# Mutational analysis of a minibinder against a PadR-family protein

The target was the transcription regulator PadR N-terminal domain-containing protein from Chloroflexota.

Target sequence: MPNLDSMLENWESVYKKGLLTFWLLLLLDEKPAYPYEMSAEVTRLSEGMISADGNSIYRAVSRFEEMGLVASESGESKLGPPRKYYSLTDEGRGLLRMFIERNIFIFKHPAVAERIQHVMNGESDGK

Starting binder sequence: SRVEELYPLMDDVMQVLLRYEDDPDPEVRRLAREAMDRVNAAVREIRRLAGDGDLSEEEYREALRPQEELARLARRIQALAAANQ

All structures and outcomes described here were predicted computationally, and none was verified by experiment.

## Helix 1 and its neighbouring contacts

The first candidate combined M10F in binder helix 1 with R75L in helix 3, and predicted binding was improved. Phe10 kept the methionine's contact with target Tyr36, and Leu75, like the arginine, lay against target Leu79. An aromatic partner for tyrosine and a nonpolar one for leucine were plausibly better matches, although their effects were not separated. Both mutations were carried forward.

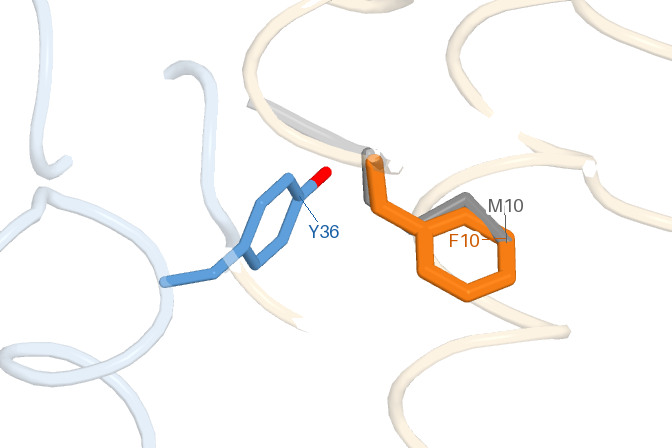
M10F beside target Tyr36, with the old side chain in gray, the new one in orange and the target residue in blue. Here and below, any dashes link polar atoms that lie close in one sampled model; a bond that most other predictions lack is treated as absent in the text.

D12I, in helix 1, scored far below the running best. Binder Asp12 had formed a hydrogen bond with target Ser77 and a salt bridge with target Arg83, while touching target Leu79. With isoleucine, the binder could not be placed reliably, probably because a hydrocarbon side chain could replace neither polar interaction.

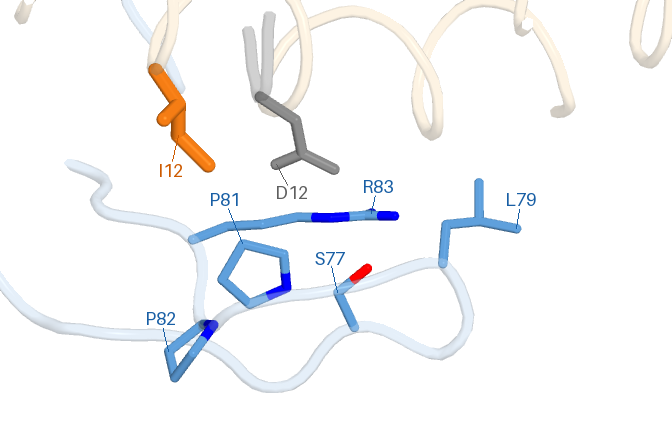
D12I with target Ser77, Leu79 and Arg83.

The pairing of Q15L in helix 1 with R47Q in helix 2 was expected to enhance affinity, and it became the running best. Leu15 stayed against target Tyr58 and Pro81 but gave up a hydrogen bond to the backbone of target Pro82. Gln47 retained contact with target Ala40 and lost the arginine's hydrogen bonds to target Ser39. Leucine may have suited its two neighbouring rings well enough to offset these losses, but either mutation could have supplied the gain.

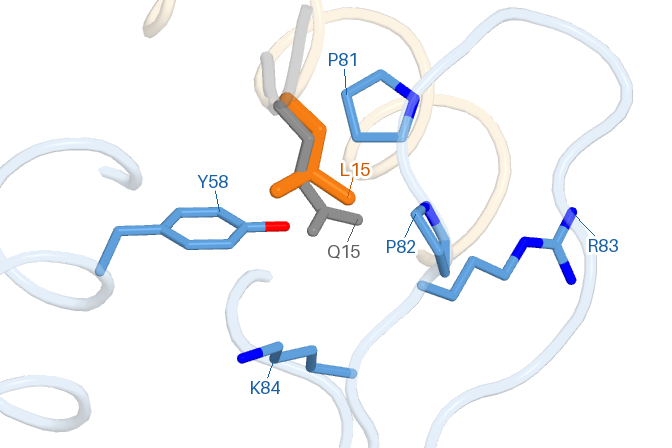
Q15L with target Tyr58, Pro81 and Pro82.

With E4S and L15M, both in helix 1, predicted binding was essentially unchanged, and the pair was not adopted. Ser4 lost the glutamate's salt bridge to target Lys31, while Met15 met target Tyr58 and Pro81 as leucine had. Elsewhere, binder Val16 reached target Pro81, but binder Arg44 lost its salt bridge to target Asp53.

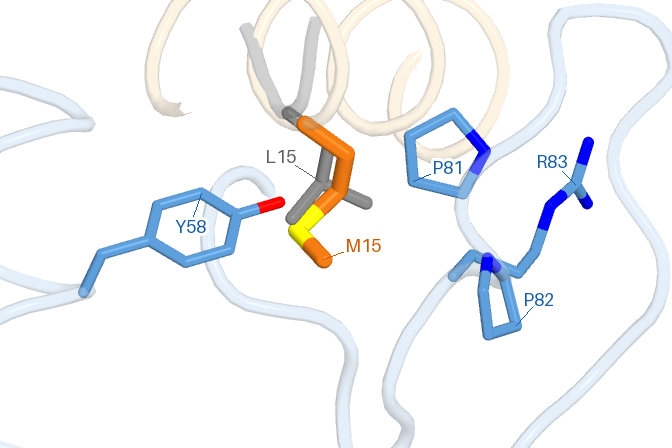
L15M with target Tyr58 and Pro81 to Arg83.

## The surfaces at target Asp53 and Pro81

N40D, in helix 2, lowered predicted affinity. Binder Asn40 had hydrogen-bonded to the target at Tyr36, Asn55 and the backbone of Gly54. Aspartate lost the bond to Asn55 and placed a negative charge beside target Asp53, whose salt bridge with binder Arg44 also disappeared. Because the two side chains are similar in shape, repulsion and the loss of a hydrogen-bond donor were the likely causes.

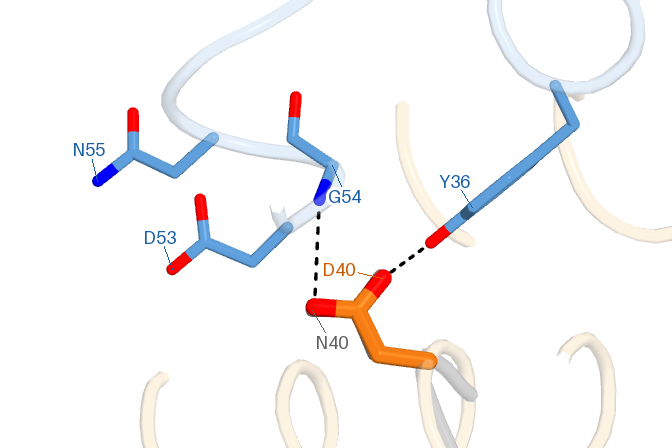
N40D with target Tyr36, Asp53, Gly54 and Asn55.

A candidate carrying D11M in helix 1 and N40L was greatly inferior by the score. Binder Asp11 had hydrogen-bonded to target Tyr58 and the backbone of target Tyr36, and Asn40 had also engaged that second tyrosine. No dependable complex emerged with nonpolar residues at both sites, suggesting that at least one set of bonds was needed to position the binder.

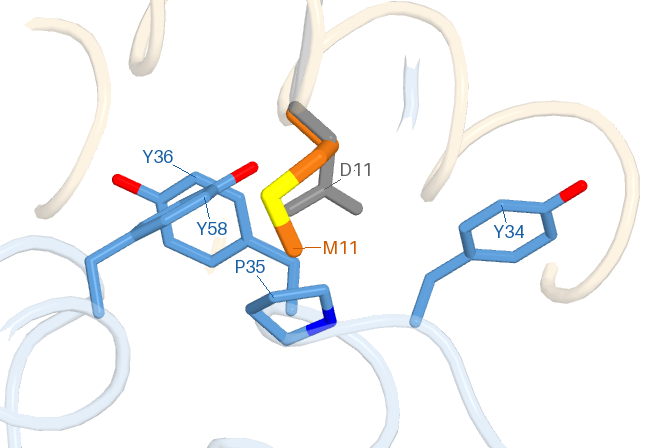
D11M laid onto the earlier design's pose, with target Tyr34, Pro35, Tyr36 and Tyr58.

F10V with L15W sharply reduced predicted binding. Val10 still touched target Tyr36, and Trp15 extended beyond target Tyr58 and Pro81 to Lys84 and Tyr86. However, binder Asp11 no longer rested against target Tyr36, nor binder Asn40 against target Asp53. The bulky indole may have shifted the helix, or valine may have covered the tyrosine less well than phenylalanine.

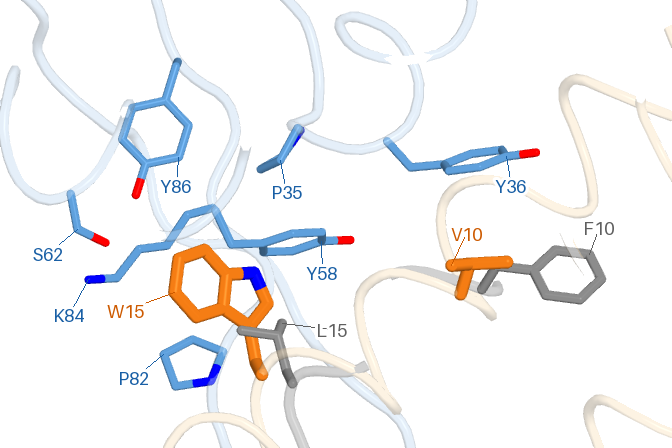
L15W and F10V with target Tyr36, Tyr58, Lys84 and Tyr86.

When L15P accompanied N40D, predicted affinity was much lower. Pro15 kept contact with target Tyr58 but not Pro81, and Asp40 again sat near the like charge of target Asp53. The decline exceeded that of N40D alone, consistent with an added cost from proline, which lacks the amide hydrogen needed within a helix.

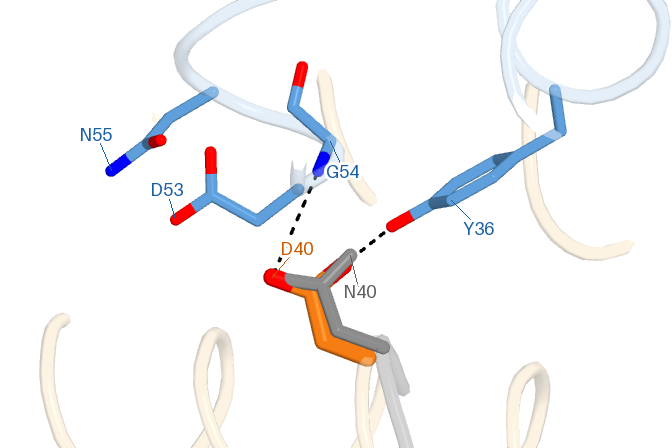
N40D beside target Tyr36 and Asp53 to Asn55.

The combination of L9F in helix 1 and N40I scored far below the running best and yielded no trustworthy binding mode. Binder Leu9 had only grazed target Arg83, whereas Asn40 had made hydrogen bonds that isoleucine could not reproduce. Their loss was the readier explanation, though a contribution from Phe9 could not be excluded.

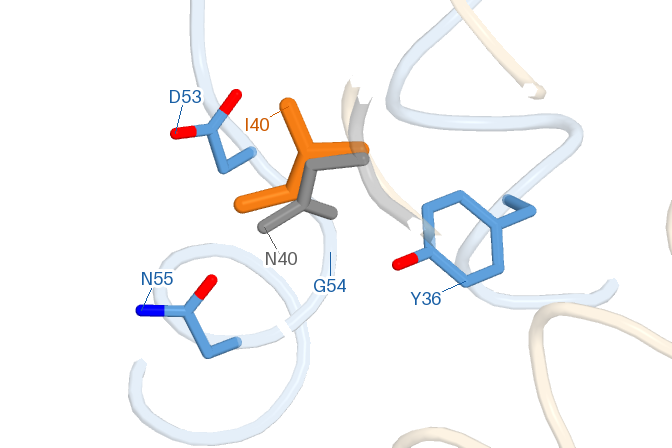
N40I laid onto the earlier design's pose, with target Tyr36, Asp53, Gly54 and Asn55.

## The N-terminal end of helix 1

P8K was expected to reduce affinity. Lysine contacted target Tyr34 and Arg83 just as proline had, so the contacts did not explain the result. A positive charge near the arginine may have been unfavourable.

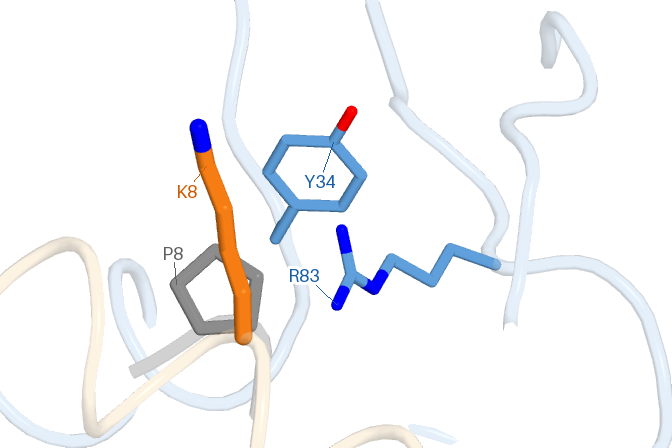
P8K with target Tyr34 and Arg83.

On its own, E4S scored above the running best and was retained. The salt bridge from binder Glu4 to target Lys31 gave way to a marginal contact between Ser4 and target Glu37, which offered no evident reason for the gain. Since the same mutation had been neutral alongside L15M, methionine at position 15 had probably cancelled its benefit.

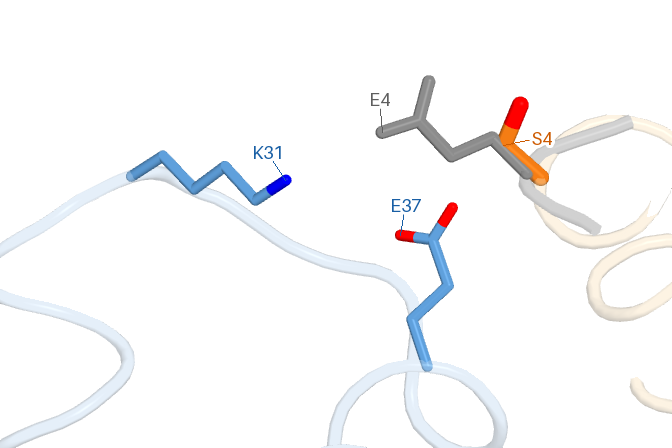
E4S with target Lys31 and Glu37.

## Around target Tyr36 and Tyr58

Predicted binding was reduced by M14L in helix 1 together with N40D. Binder Met14 had contacted target Tyr36 and Tyr58, and leucine exchanged the latter for target Gly54. Asp40 once more faced target Asp53 and lacked the bond to target Asn55. N40D had been unfavourable alone, so the effect of Leu14 remained uncertain.

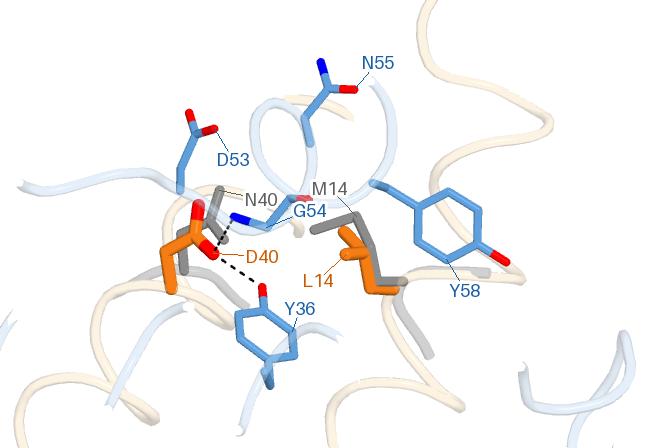
N40D and M14L with target Tyr36, Asp53, Gly54, Asn55 and Tyr58.

The candidate with M14H and L18F, both in helix 1, was superior by the score and became the running best. His14 preserved the methionine's contacts with target Tyr36 and Tyr58, added a hydrogen bond to Tyr36, and reached target Gly54 and Asn55. Binder Glu21 also gained a hydrogen bond to target Asn55. In contrast, Phe18 made no lasting contact where leucine had touched target Tyr58, and binder Phe10 lost contact with target Tyr36. A compact, polar ring at position 14 plausibly suited this partly aromatic, partly polar site, although M14H was not tested alone.

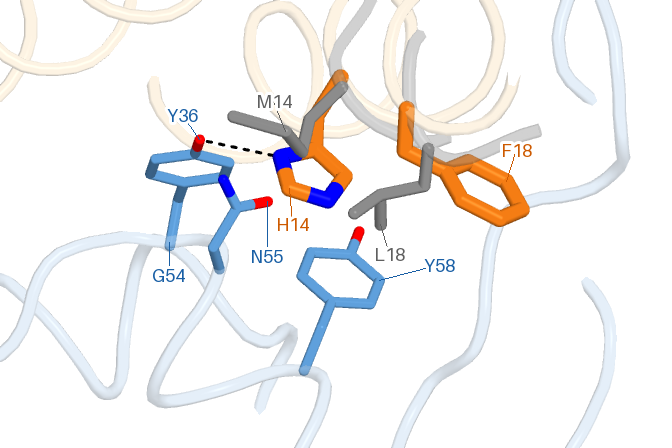
M14H and L18F with target Tyr36, Gly54, Asn55 and Tyr58.

H14A with L15P gave a much lower predicted affinity, and the binder's placement became uncertain. Alanine could supply neither the histidine's bond to target Tyr36 nor its broad packing. Proline removed the leucine lying against target Tyr58 and Pro81 and may also have distorted the helix.

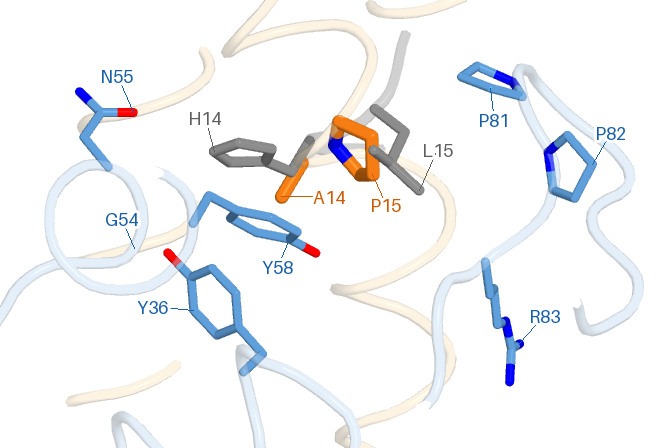
H14A and L15P with target Tyr36, Asn55, Tyr58 and Pro81.

L15Q, a return to the starting residue, was combined with the adjacent V16L, and predicted binding was greatly reduced. Gln15 kept the leucine's partners and hydrogen-bonded to the backbone of target Pro81 and Pro82. Leu16 touched target Pro81 where valine had touched Leu79, and the salt bridge between binder Asp52 and target Arg44 was lost. The new hydrogen bonds apparently did not compensate for the altered packing or the cost of removing an amide from water.

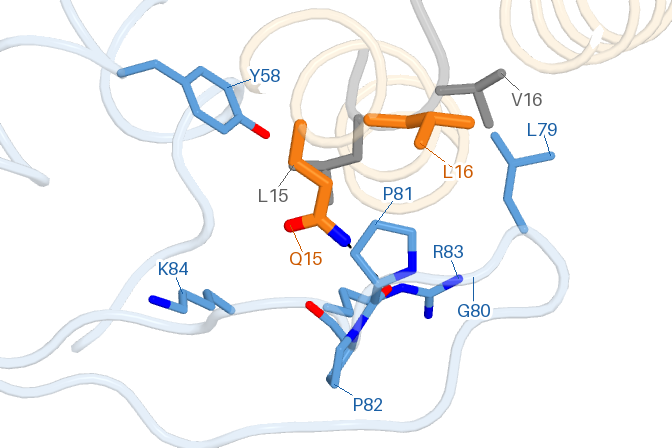
L15Q and V16L with target Tyr58, Leu79, Pro81 and Pro82.

Together, D11N and H14L scored far below the running best, with no reliable bound arrangement. Leucine removed the histidine's hydrogen bond to target Tyr36. Asparagine kept roughly the shape of binder Asp11 but not its charge, which may have weakened the bonds to target Tyr58 and the Tyr36 backbone.

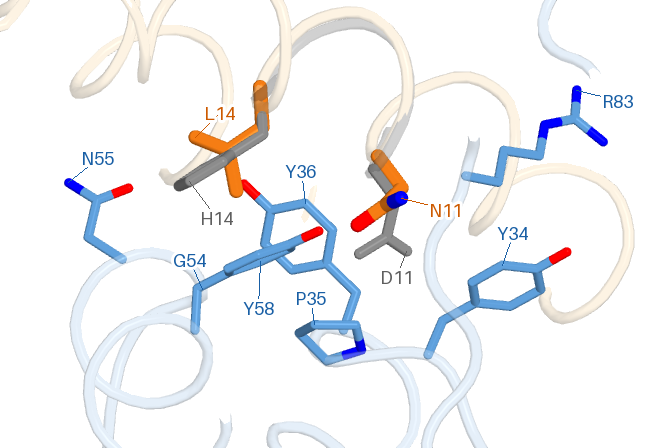
H14L and D11N with target Tyr34, Tyr36, Asn55 and Tyr58.

In helix 2, M36Q and Q47W were jointly expected to reduce affinity. Binder Met36 had scarcely reached the target, whereas Gln36 contacted target Asn55 and hydrogen-bonded to target Tyr36. Binder His14 lost its own bond to that tyrosine, possibly through competition. Trp47 met target Thr43 and Arg44 instead of Ala40, a shift that could also have contributed.

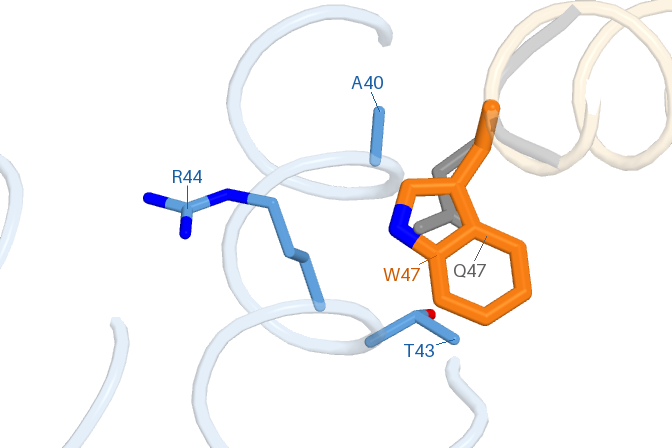
Q47W with target Ala40, Thr43 and Arg44.

D11L with H14F proved far inferior by the score, and no well-defined complex was obtained. Neither new side chain could form the hydrogen bonds that binder Asp11 and His14 had made around target Tyr36 and Tyr58. Hydrophobic bulk alone therefore seemed insufficient, even beside aromatic residues.

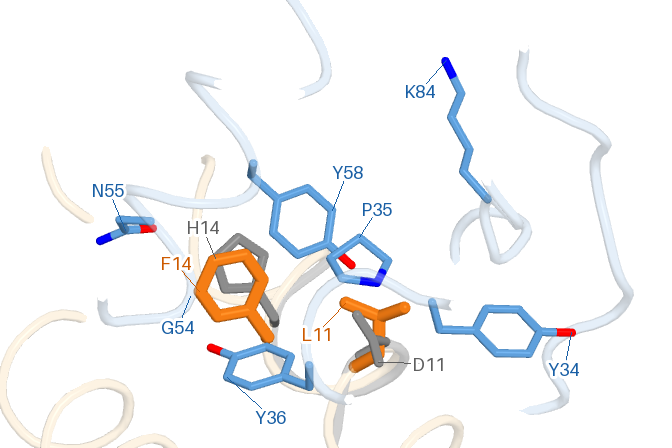
H14F and D11L laid onto the earlier design's pose, with target Tyr36, Asn55 and Tyr58.

For D11N paired with L75F, predicted affinity was much lower, and the binder again lacked a credible position. Binder Leu75 had rested against target Leu79, where phenylalanine may have fitted poorly. The recurrence of this outcome whenever Asp11 was replaced pointed to the missing carboxylate, although another mutation was always present.

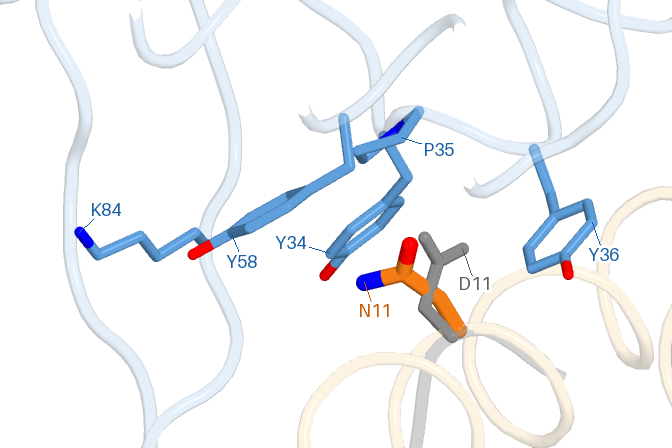
D11N with target Tyr34, Pro35, Tyr36, Tyr58 and Lys84.

## The interface as a whole

The best design was the candidate that introduced M14H and L18F, which also carried E4S, M10F, Q15L, R47Q and R75L. It scored far above the starting design, and its interface was predicted with confidence.

Final binder sequence: SRVSELYPLFDDVHLVLFRYEDDPDPEVRRLAREAMDRVNAAVREIQRLAGDGDLSEEEYREALRPQEELARLALRIQALAAANQ

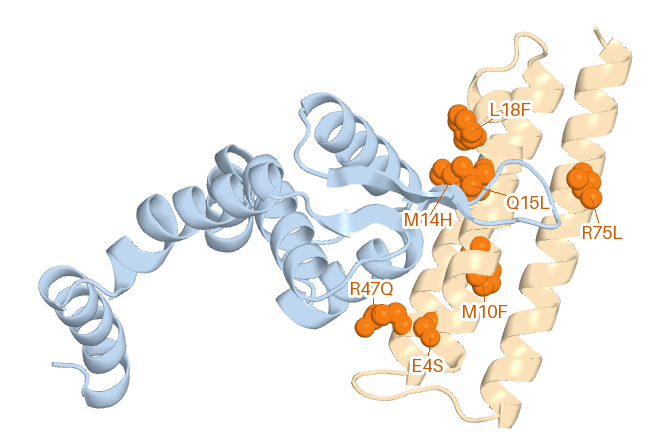
The final complex, with the target in pale blue, the binder in pale orange and side chains that differ from the start as orange spheres.

The predictions favoured a binder anchored by specific polar side chains. These were Asp12 for target Ser77 and Arg83, Asp11 for target Tyr58 and the Tyr36 backbone, a neutral Asn40 beside target Asp53, and His14 bonded to target Tyr36. Single mutations supported positions 12 and 40, whereas the case for positions 11 and 14 rested on pairs.

Around these anchors, the favoured contacts were largely nonpolar. Binder Tyr7, Val39 and Val43 surrounded target Tyr36, binder Leu15 met target Tyr58 and Pro81, and binder Val13, Val16, Ala71 and Leu75 enclosed target Leu79. Serine was preferred to glutamate at binder position 4, and proline to lysine at position 8. Additional hydrogen bonds or salt bridges did not by themselves raise predicted affinity. The predictions argued against replacing the polar anchors with hydrophobic residues, placing a negative charge at position 40 and, on evidence from paired mutations, neutralising Asp11 or putting proline or tryptophan at position 15.